# A nanobody against a bacterial signal peptide protein

The target is a bacterial protein annotated as a signal peptide protein. Its binding site combines strands bearing aromatic and basic side chains with two loops, one largely charged and the other largely hydrophobic. The binder is a 120-residue nanobody, and both chains are numbered sequentially, not by an antibody scheme. All structures and binding outcomes here come from computation, not measurement.

Target sequence: MRLIKIFVRLLLVSFSLNSFGEFKAEPTDIVGFWLSENKKGVVEIYPKGDAFEGKIVWVKDIYEGKADVKFDIHNPDKSKRKQPLIGLVNLKNFKFDGREWSGGTIYDPQKGKTYKAFMRLSKKDTMKLRGFIGISLFGRTEVWSRQKSATPDSYEKN

Starting nanobody: QVQLQESGGGLVQAGGSLRLSCAASGSTFSDNIYGWYRQAPGKQRELLASITSSGTTDYADSVKDRFTISRDNAKNTVYLQINSLKPEDTAVYYCNSLDMLTDEPDEPYWGQGTQVTVSS

The predicted pose of the binder on its target:
Amino acid sequence: MRLIKIFVRLLLVSFSLNSFGEFKAEPTDIVGFWLSENKKGVVEIYPKGDAFEGKIVWVKDIYEGKADVKFDIHNPDKSKRKQPLIGLVNLKNFKFDGREWSGGTIYDPQKGKTYKAFMRLSKKDTMKLRGFIGISLFGRTEVWSRQKSATPDSYEKN
Amino acid sequence: QVQLQESGGGLVQAGGSLRLSCAASGSTFSDNIYGWYRQAPGKQRELLASITSSGTTDYADSVKDRFTISRDNAKNTVYLQINSLKPEDTAVYYCNSLDMLTDEPDEPYWGQGTQVTVSS
């Protein structure tokens, strides 16, 4: 009885310590394919100079045959409204500072709005992206999930 | 769950300075975003400053020349240095904390507040 309780406490303490501050991201951990929270798009994040960028590489409506192409129709610059969503660079100028990728922006083509943002990894395959205008406490956090390819894992057969 | 305790308020003459402290417990301090707010009687709560886990700061325009937010991860404490105090700065000052790594990343935790009173 007592030995089992001690063993369980040691396991709980070990798991708690491993959960708190255990995952230490490296700059390139952000690289790859990320499914947005609403699952309508995949963004490929890649290095660009001393920063990181991301481009839309998959759009649900296109993949499901509901459209052949989707355009950036809500862009505040009317001259850009005919640019395709696939290939659109919507994440710009993120730099790693030892804990997060910050100082960058996210463009939301559904709303035609650009937000300041930063990204944290809670796990290797889970990103928390916080977008805001003005002060970051007034923002919103999205949860993005890592994918093996541009096509979401849920659509690929094993 | 994060618990927050503000301190360092009190009575101060106009032109004076105070350093407010927000001691945090109950979760991973280093991963959280912290903010300082104030609320004067009969007014809405006002966001003053924020600091991210990486130490990036933002300020309301009304205070950016006089207030400084900082954090000390070794002490699990967030500070607000408030300088050149005016009677209009009289309010209850609150800290809050946001843990964006949780399942409810937009739900902040609040402290109880500390009173700052500025006399002329």
């Amino acid at each position: 009885m007592r030995l089992i309780k001690i063993f369980v406490r040691l396991l709980l303490v070990s798991f708690s310590l491993n959960s708190f501050g255990e995952f230490k991201a490296e700059p390139t951990d952000i690289v790859g394919f990320w499914l947005s929270e609403n699952k309508k798009g995949v963004v490929e994040i890649y290095p660009k100079g001393d920063a990181f960028e991301g481009k839309i590489v998959w759009v649900k409506d296109i993949y499901e045959g509901k459209a052949d192409v989707k355009f950036d129709i809500h862009n505040p610059d009317k001259s850009k409204r005919k640019q395709p969503l696939i290939g659109l660079v919507n994440l710009k100028n993120f730099k790693f500072d030892g804990r997060e990728w910050s100082g960058g922006t996210i463009y939301d083509p559904q709303k035609g709005k650009t937000y300041k943002a930063f990204m944290r990894l809670s796990k290797k395959d889970t990103m928390k992206l916080r977008g805001f205008i003005g002060i970051s406490l007034f923002g919103r956090t999205e949860v993005w999930s890592r994918q093996k390819s541009a096509t979401p894992d849920s659509y690929e057969k094993n | 769950q994060v618990q927050l305790q503000e301190s360092g308020g009190g009575l101060v003459q106009a032109g004076g300075s105070l350093r407010l402290s927000c001691a945090a417990s109950g979760s991973t301090f280093s991963d959280n975003i912290y903010g300082w707010y104030r609320q004067a009687p009969g007014k809405q709560r006002e966001l003053l400053a924020s600091i991210t886990s990486s130490g990036t700061t933002d300020y309301a325009d009304s205070v950016k020349d006089r207030f400084t937010i900082s954090r000390d991860n070794a002490k699990n404490t967030v500070y607000l240095q408030i300088n050149s105090l005016k009677p209009e700065d009289t309010a209850v000052y609150y800290c809050n904390s946001l843990d964006m790594l949780t399942d409810e990343p937009d739900e902040p935790y609040w402290g109880q507040g500390t009173q700052v009173t500025v006399s002329s």

## The CDR2 edge and the CDR3 tip

The first candidate is T56N/T102S. Binder T56 in CDR2 has no lasting contact with the target, while T102 in CDR3 hydrogen-bonds through its backbone to target K128. The predicted effect is positive, and both swaps are kept. N56 hydrogen-bonds to target E100 and S102, and the binder's S102 preserves the K128 bond. Binder S50 gains a bond to target S136, and T52 gains one to E100 as S54 loses its own. Asparagine's longer polar reach plausibly helps, though neither swap is tested alone.

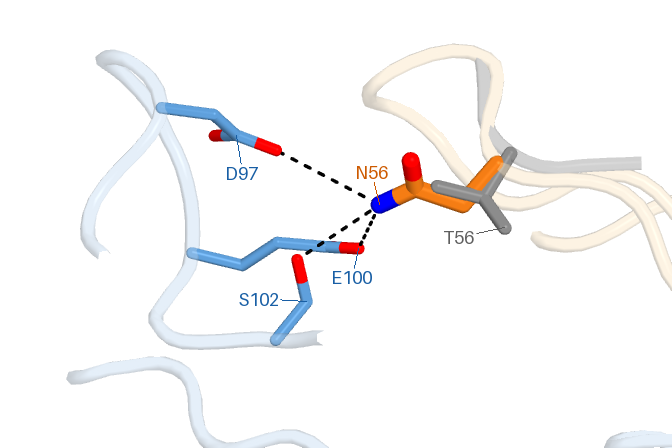
T56N beside target D97, E100 and S102, with the old side chain gray, the new one orange and target residues blue. These views use one predicted model apiece and draw its polar contacts as dashes; the discussion ignores those that don't recur across predictions.

Next comes S50A/L101I. Binder S50 hydrogen-bonds to target S136 and lies against L137; binder L101 rests on target R120, S122 and K128, with a backbone bond to K128. This candidate scores far below the best design so far. No reliable pose emerges, and either swap could be responsible.

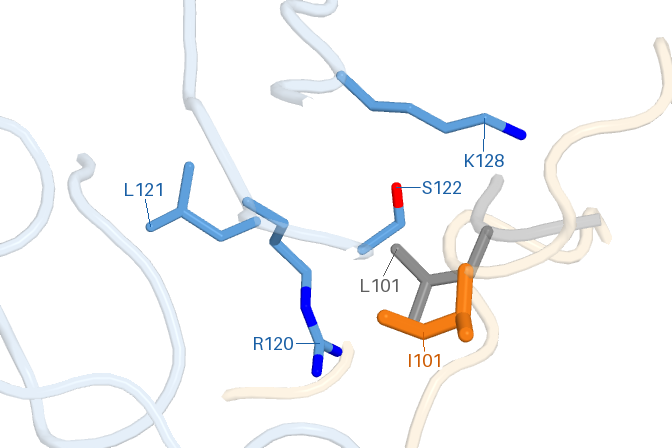
L101I with target R120, L121, S122 and K128.

L101I is then tried alone, changing the same leucine over R120, S122 and K128. It is a much poorer predicted binder, also without a dependable pose, so this swap suffices to explain the previous result. Isoleucine branches closer to the backbone, which may disturb both the packing and the bond to K128.

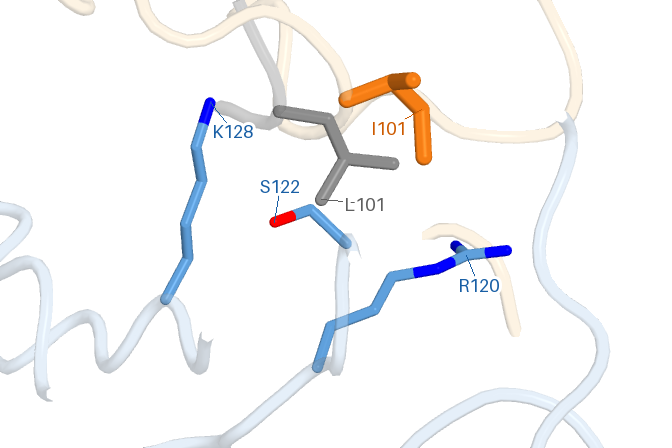
L101I with target R120, S122 and K128.

## Around target L137 and R120

Y34M/S50A changes a CDR1 tyrosine that only grazes target L137, along with the serine bonded to S136. The candidate is expected to be a much stronger binder and becomes the best design so far. M34 still grazes L137, while A50 stays against it without the S136 bonds. Binder M100 gains packing on target R130, and D106 loses a hydrogen bond to T141. A small nonpolar group may suit L137 better than a hydroxyl, which is costly to strip of water, but the credit belongs to the pair.

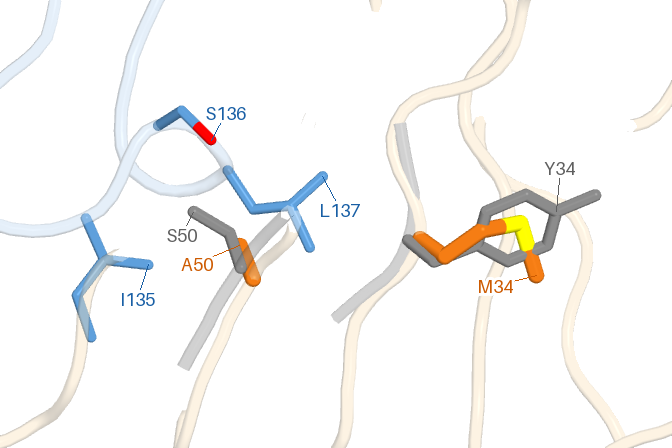
S50A and Y34M with target I135, S136 and L137.

In D31S/L101P, the leucine over K128 changes together with binder D31. That aspartate forms salt bridges with target R99 and R120 and a backbone bond to R120, but also sits near the like-charged E22. The predicted effect is strongly negative, and the binder has no credible placement. Serine gives up the charge pairing, while proline restricts the loop and lacks a backbone NH; either could contribute.

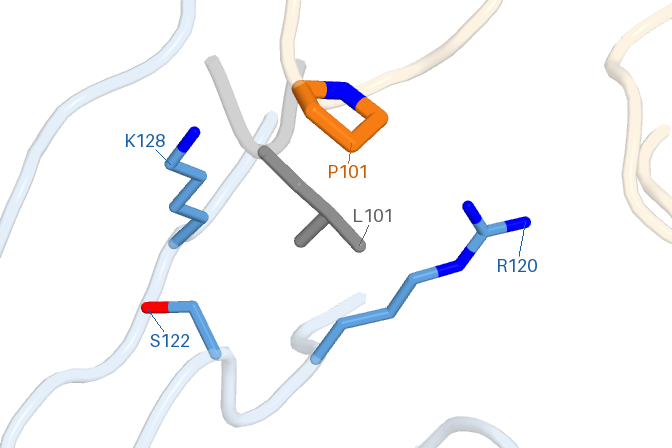
L101P with target R120, S122 and K128.

L101I returns, now alongside M34 and A50, with the leucine still resting on R120, S122 and K128. It scores far below the best design so far and yields no trustworthy pose. The need for leucine's shape appears to persist in this background.

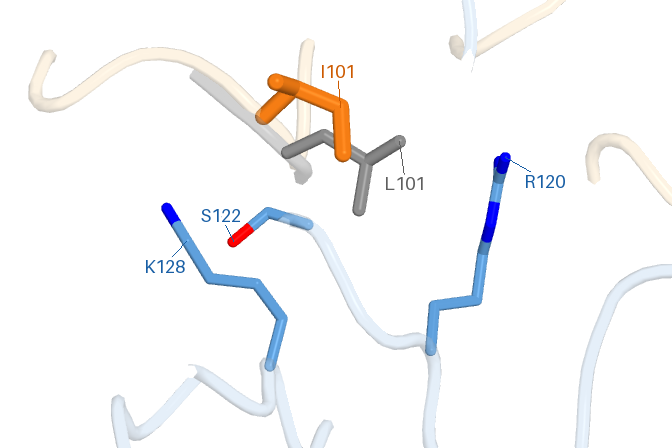
L101I near target R120, S122 and K128.

Y59R/L98W alters binder Y59, which brushes target I135, and L98, which sits against L137. This candidate is expected to be a much weaker binder, and its pose is uncertain. Tryptophan may be too large for the space beside L137, although the arginine's effect cannot be separated.

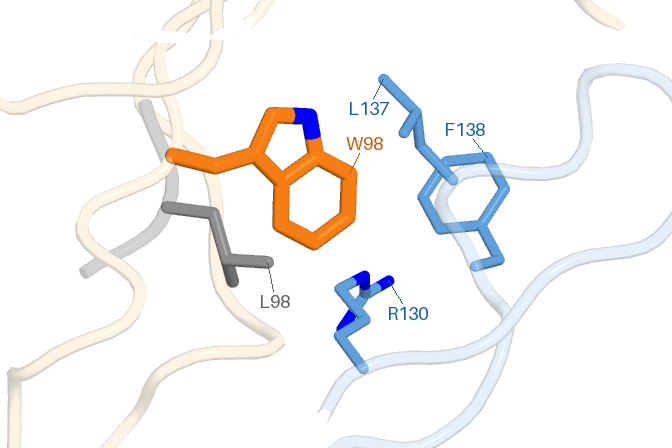
L98W with target R130, L137 and F138.

S30H/A50K replaces a binder serine in slight contact with target R99 and the alanine against L137. The result is a far poorer predicted binder with no settled pose. A long, charged lysine probably fits badly against the hydrophobic loop, though histidine may share the blame.

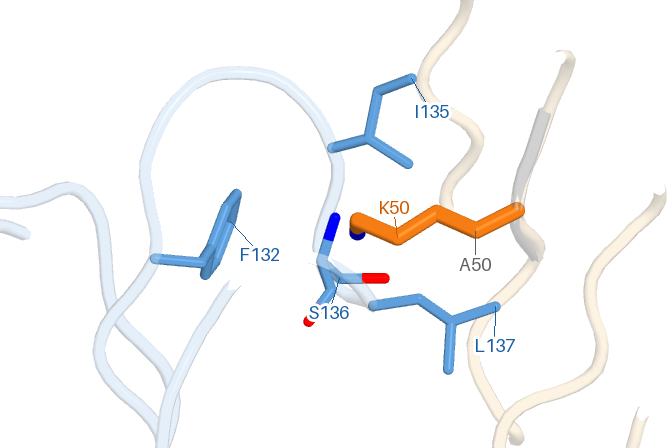
A50K laid onto the earlier design's pose, with target F132, I135, S136 and L137.

D31W alone changes the aspartate paired with target R99 and R120. The predicted effect is large and negative, leaving no convincing pose. Tryptophan cannot form the salt bridges, and its bulk likely crowds the arginines.

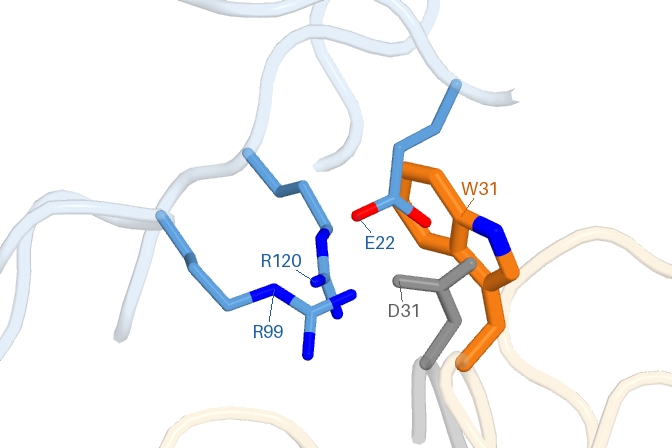
D31W with target E22, R99 and R120.

## The hydrophobic loop and the CDR3 flanks

A50S/S102V changes the alanine on target L137 and the binder serine whose backbone bonds to K128. It scores far below the best design so far. S50 recovers its hydrogen bonds to target S136, and V102 keeps the K128 bond. Binder D106 regains its bond to T141 but stops packing against R140. Extra hydrogen bonds evidently do not guarantee a better prediction; the hydroxyl near L137, the branched valine or both may be costly.

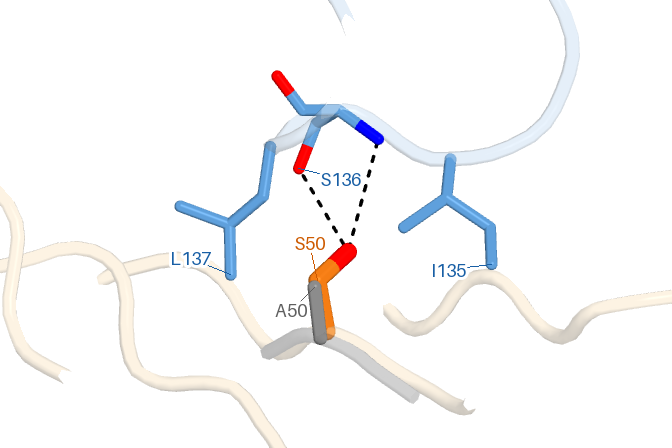
A50S with target I135, S136 and L137.

P108Q swaps a CDR3 proline that makes no consistent target contact. The candidate is a better predicted binder and is carried forward. Q108 only skims target L137, but binder L98 now packs against R130 and D106 regains its hydrogen bond to T141. The benefit is probably indirect, with CDR3 settling differently once the proline's constraint is lifted.

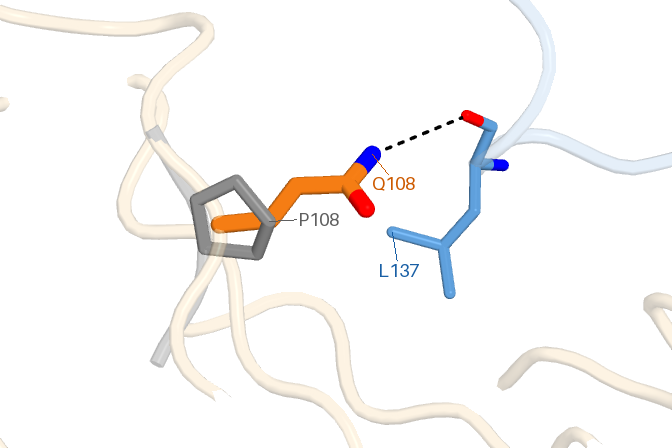
P108Q with target L137.

I33G/M34P changes neighbors in CDR1: I33 lies against target F118 and L137, and M34 is at the margin of L137. The predicted effect is strongly negative, with no reliable pose. Glycine removes a hydrophobic contact and proline may distort the binder's strand, so either is a plausible cause.

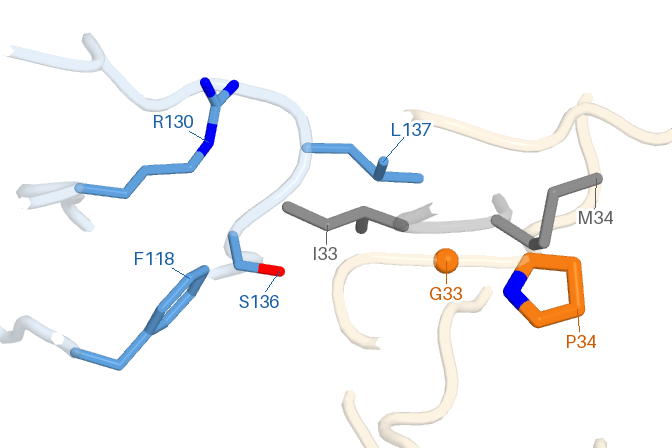
I33G and M34P with target F118, R130, S136 and L137.

Y59N/L98I revisits the tyrosine brushing target I135 and the leucine now against both R130 and L137. It is expected to be a weaker binder than the best design so far. N59 and I98 touch the same target residues as their predecessors, so the contacts do not explain the decline.

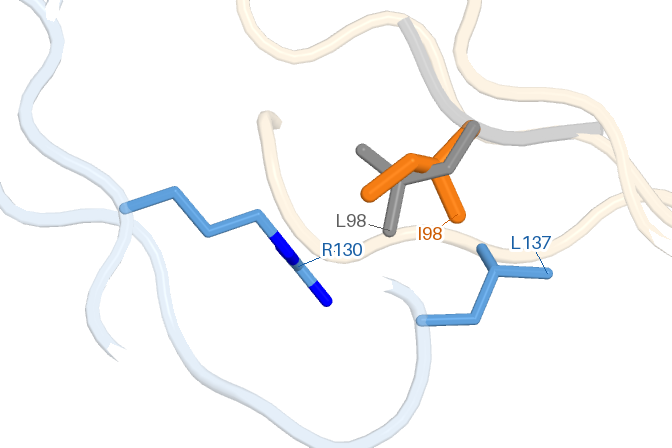
L98I with target R130 and L137.

M34Y/A50S restores the starting residues in place of the methionine grazing target L137 and the alanine resting on it. The candidate is a much poorer predicted binder. Y34 stays marginal, while S50 keeps the L137 contact and hydrogen-bonds to S136. This mirrors the earlier gain from the opposite swaps, and again suggests that the S136 bond does not repay its cost.

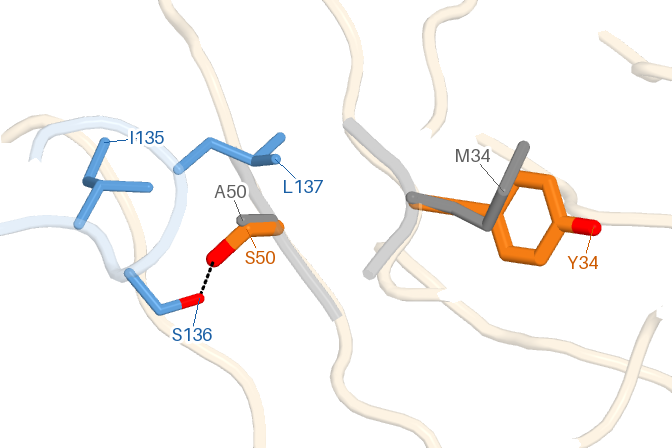
A50S and M34Y with target I135, S136 and L137.

## The basic strand surface

M100D/D106N changes two well-connected CDR3 residues. M100 lies across target F118, R120, K128, R130 and T141, with a backbone bond to K128. D106 forms a salt bridge with R130, packs against R140 and T141, and hydrogen-bonds to T141. The candidate scores far below the best design so far. Neither new residue holds a contact, and binder D31 loses its salt bridge to R120, while S53 and S54 lose bonds to target E100. Although basic, this surface seems to need nonpolar cover over its ring and long side-chain stems, but the lost charge at 106 may matter too.

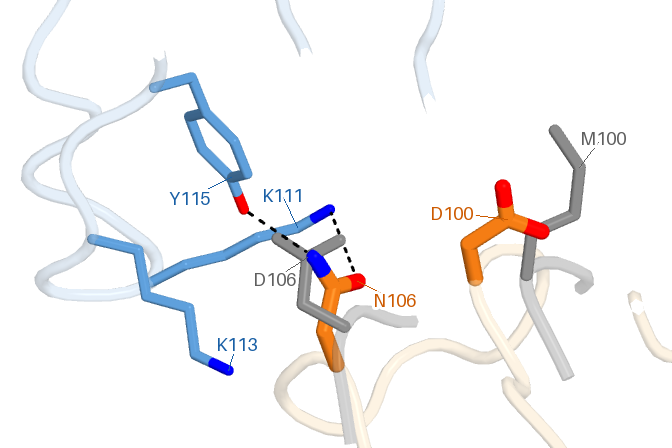
M100D/D106N, with the old binder laid onto the new pose and target K111, K113 and Y115 drawn.

D31S/M34Y changes the aspartate bridging target R99 and R120 and the methionine at the edge of L137. The predicted effect is negative. S31 makes only glancing contact with E22 and R120, Y34 remains marginal, and binder L47 loses its packing on target F138. The missing salt bridges are a likely cause. The drop is smaller than with M34Y/A50S, which suggests, without isolating it, that position 50 matters more than 34.

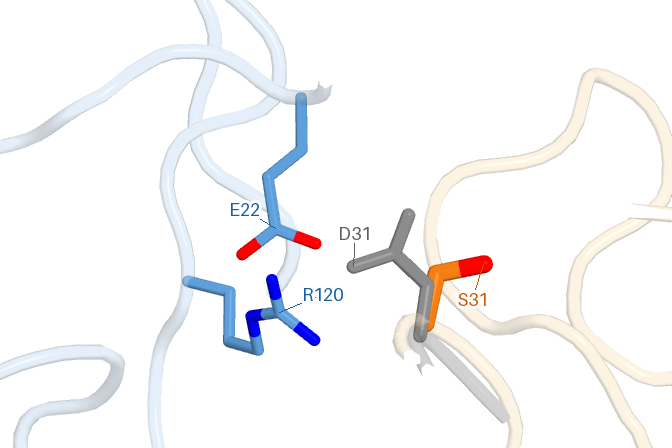
D31S, with the old binder laid onto the new pose and target E22 and R120 drawn.

## The assembled interface

The best design overall carries Y34M/S50A/T56N/T102S/P108Q. It is expected to be a much stronger binder than the starting nanobody, and its modelled interface is confident.

Final nanobody: QVQLQESGGGLVQAGGSLRLSCAASGSTFSDNIMGWYRQAPGKQRELLAAITSSGNTDYADSVKDRFTISRDNAKNTVYLQINSLKPEDTAVYYCNSLDMLSDEPDEQYWGQGTQVTVSS

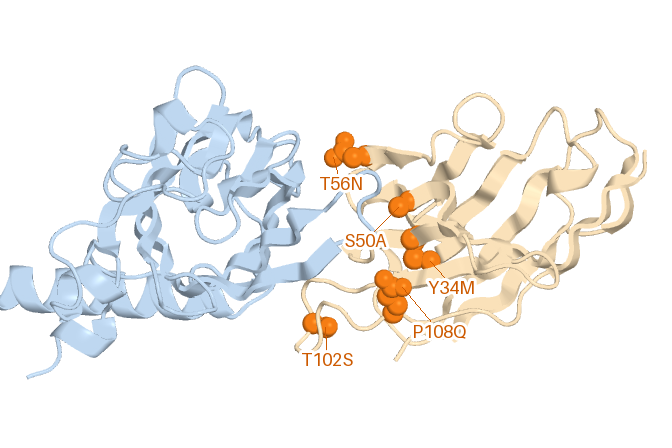
The final complex, with the target pale blue, the binder pale orange and side chains that differ from the start as orange spheres.

The predictions favor nonpolar side chains around target L137: binder I33, L47, L98 and a small A50, accompanied by M34. On the strands, they favor M100 spread over F118 and the basic side chains, leucine specifically at 101, and backbone bonds from binder positions 100 to 102 to target K128. Glutamine is preferred to proline at 108.

Polar contacts frame this core. Binder D31 pairs with target R99 and R120, D106 pairs with R130, and T52, S53, S54 and N56 supply hydrogen bonds around target E100.

The clearest swaps to avoid are L101I and D31W, each unfavorable on its own. Paired swaps also caution against serine or lysine at 50, reshaping L98, putting glycine or proline at 33 and 34, and giving up nonpolar cover at 100 or negative charge at 31 and 106.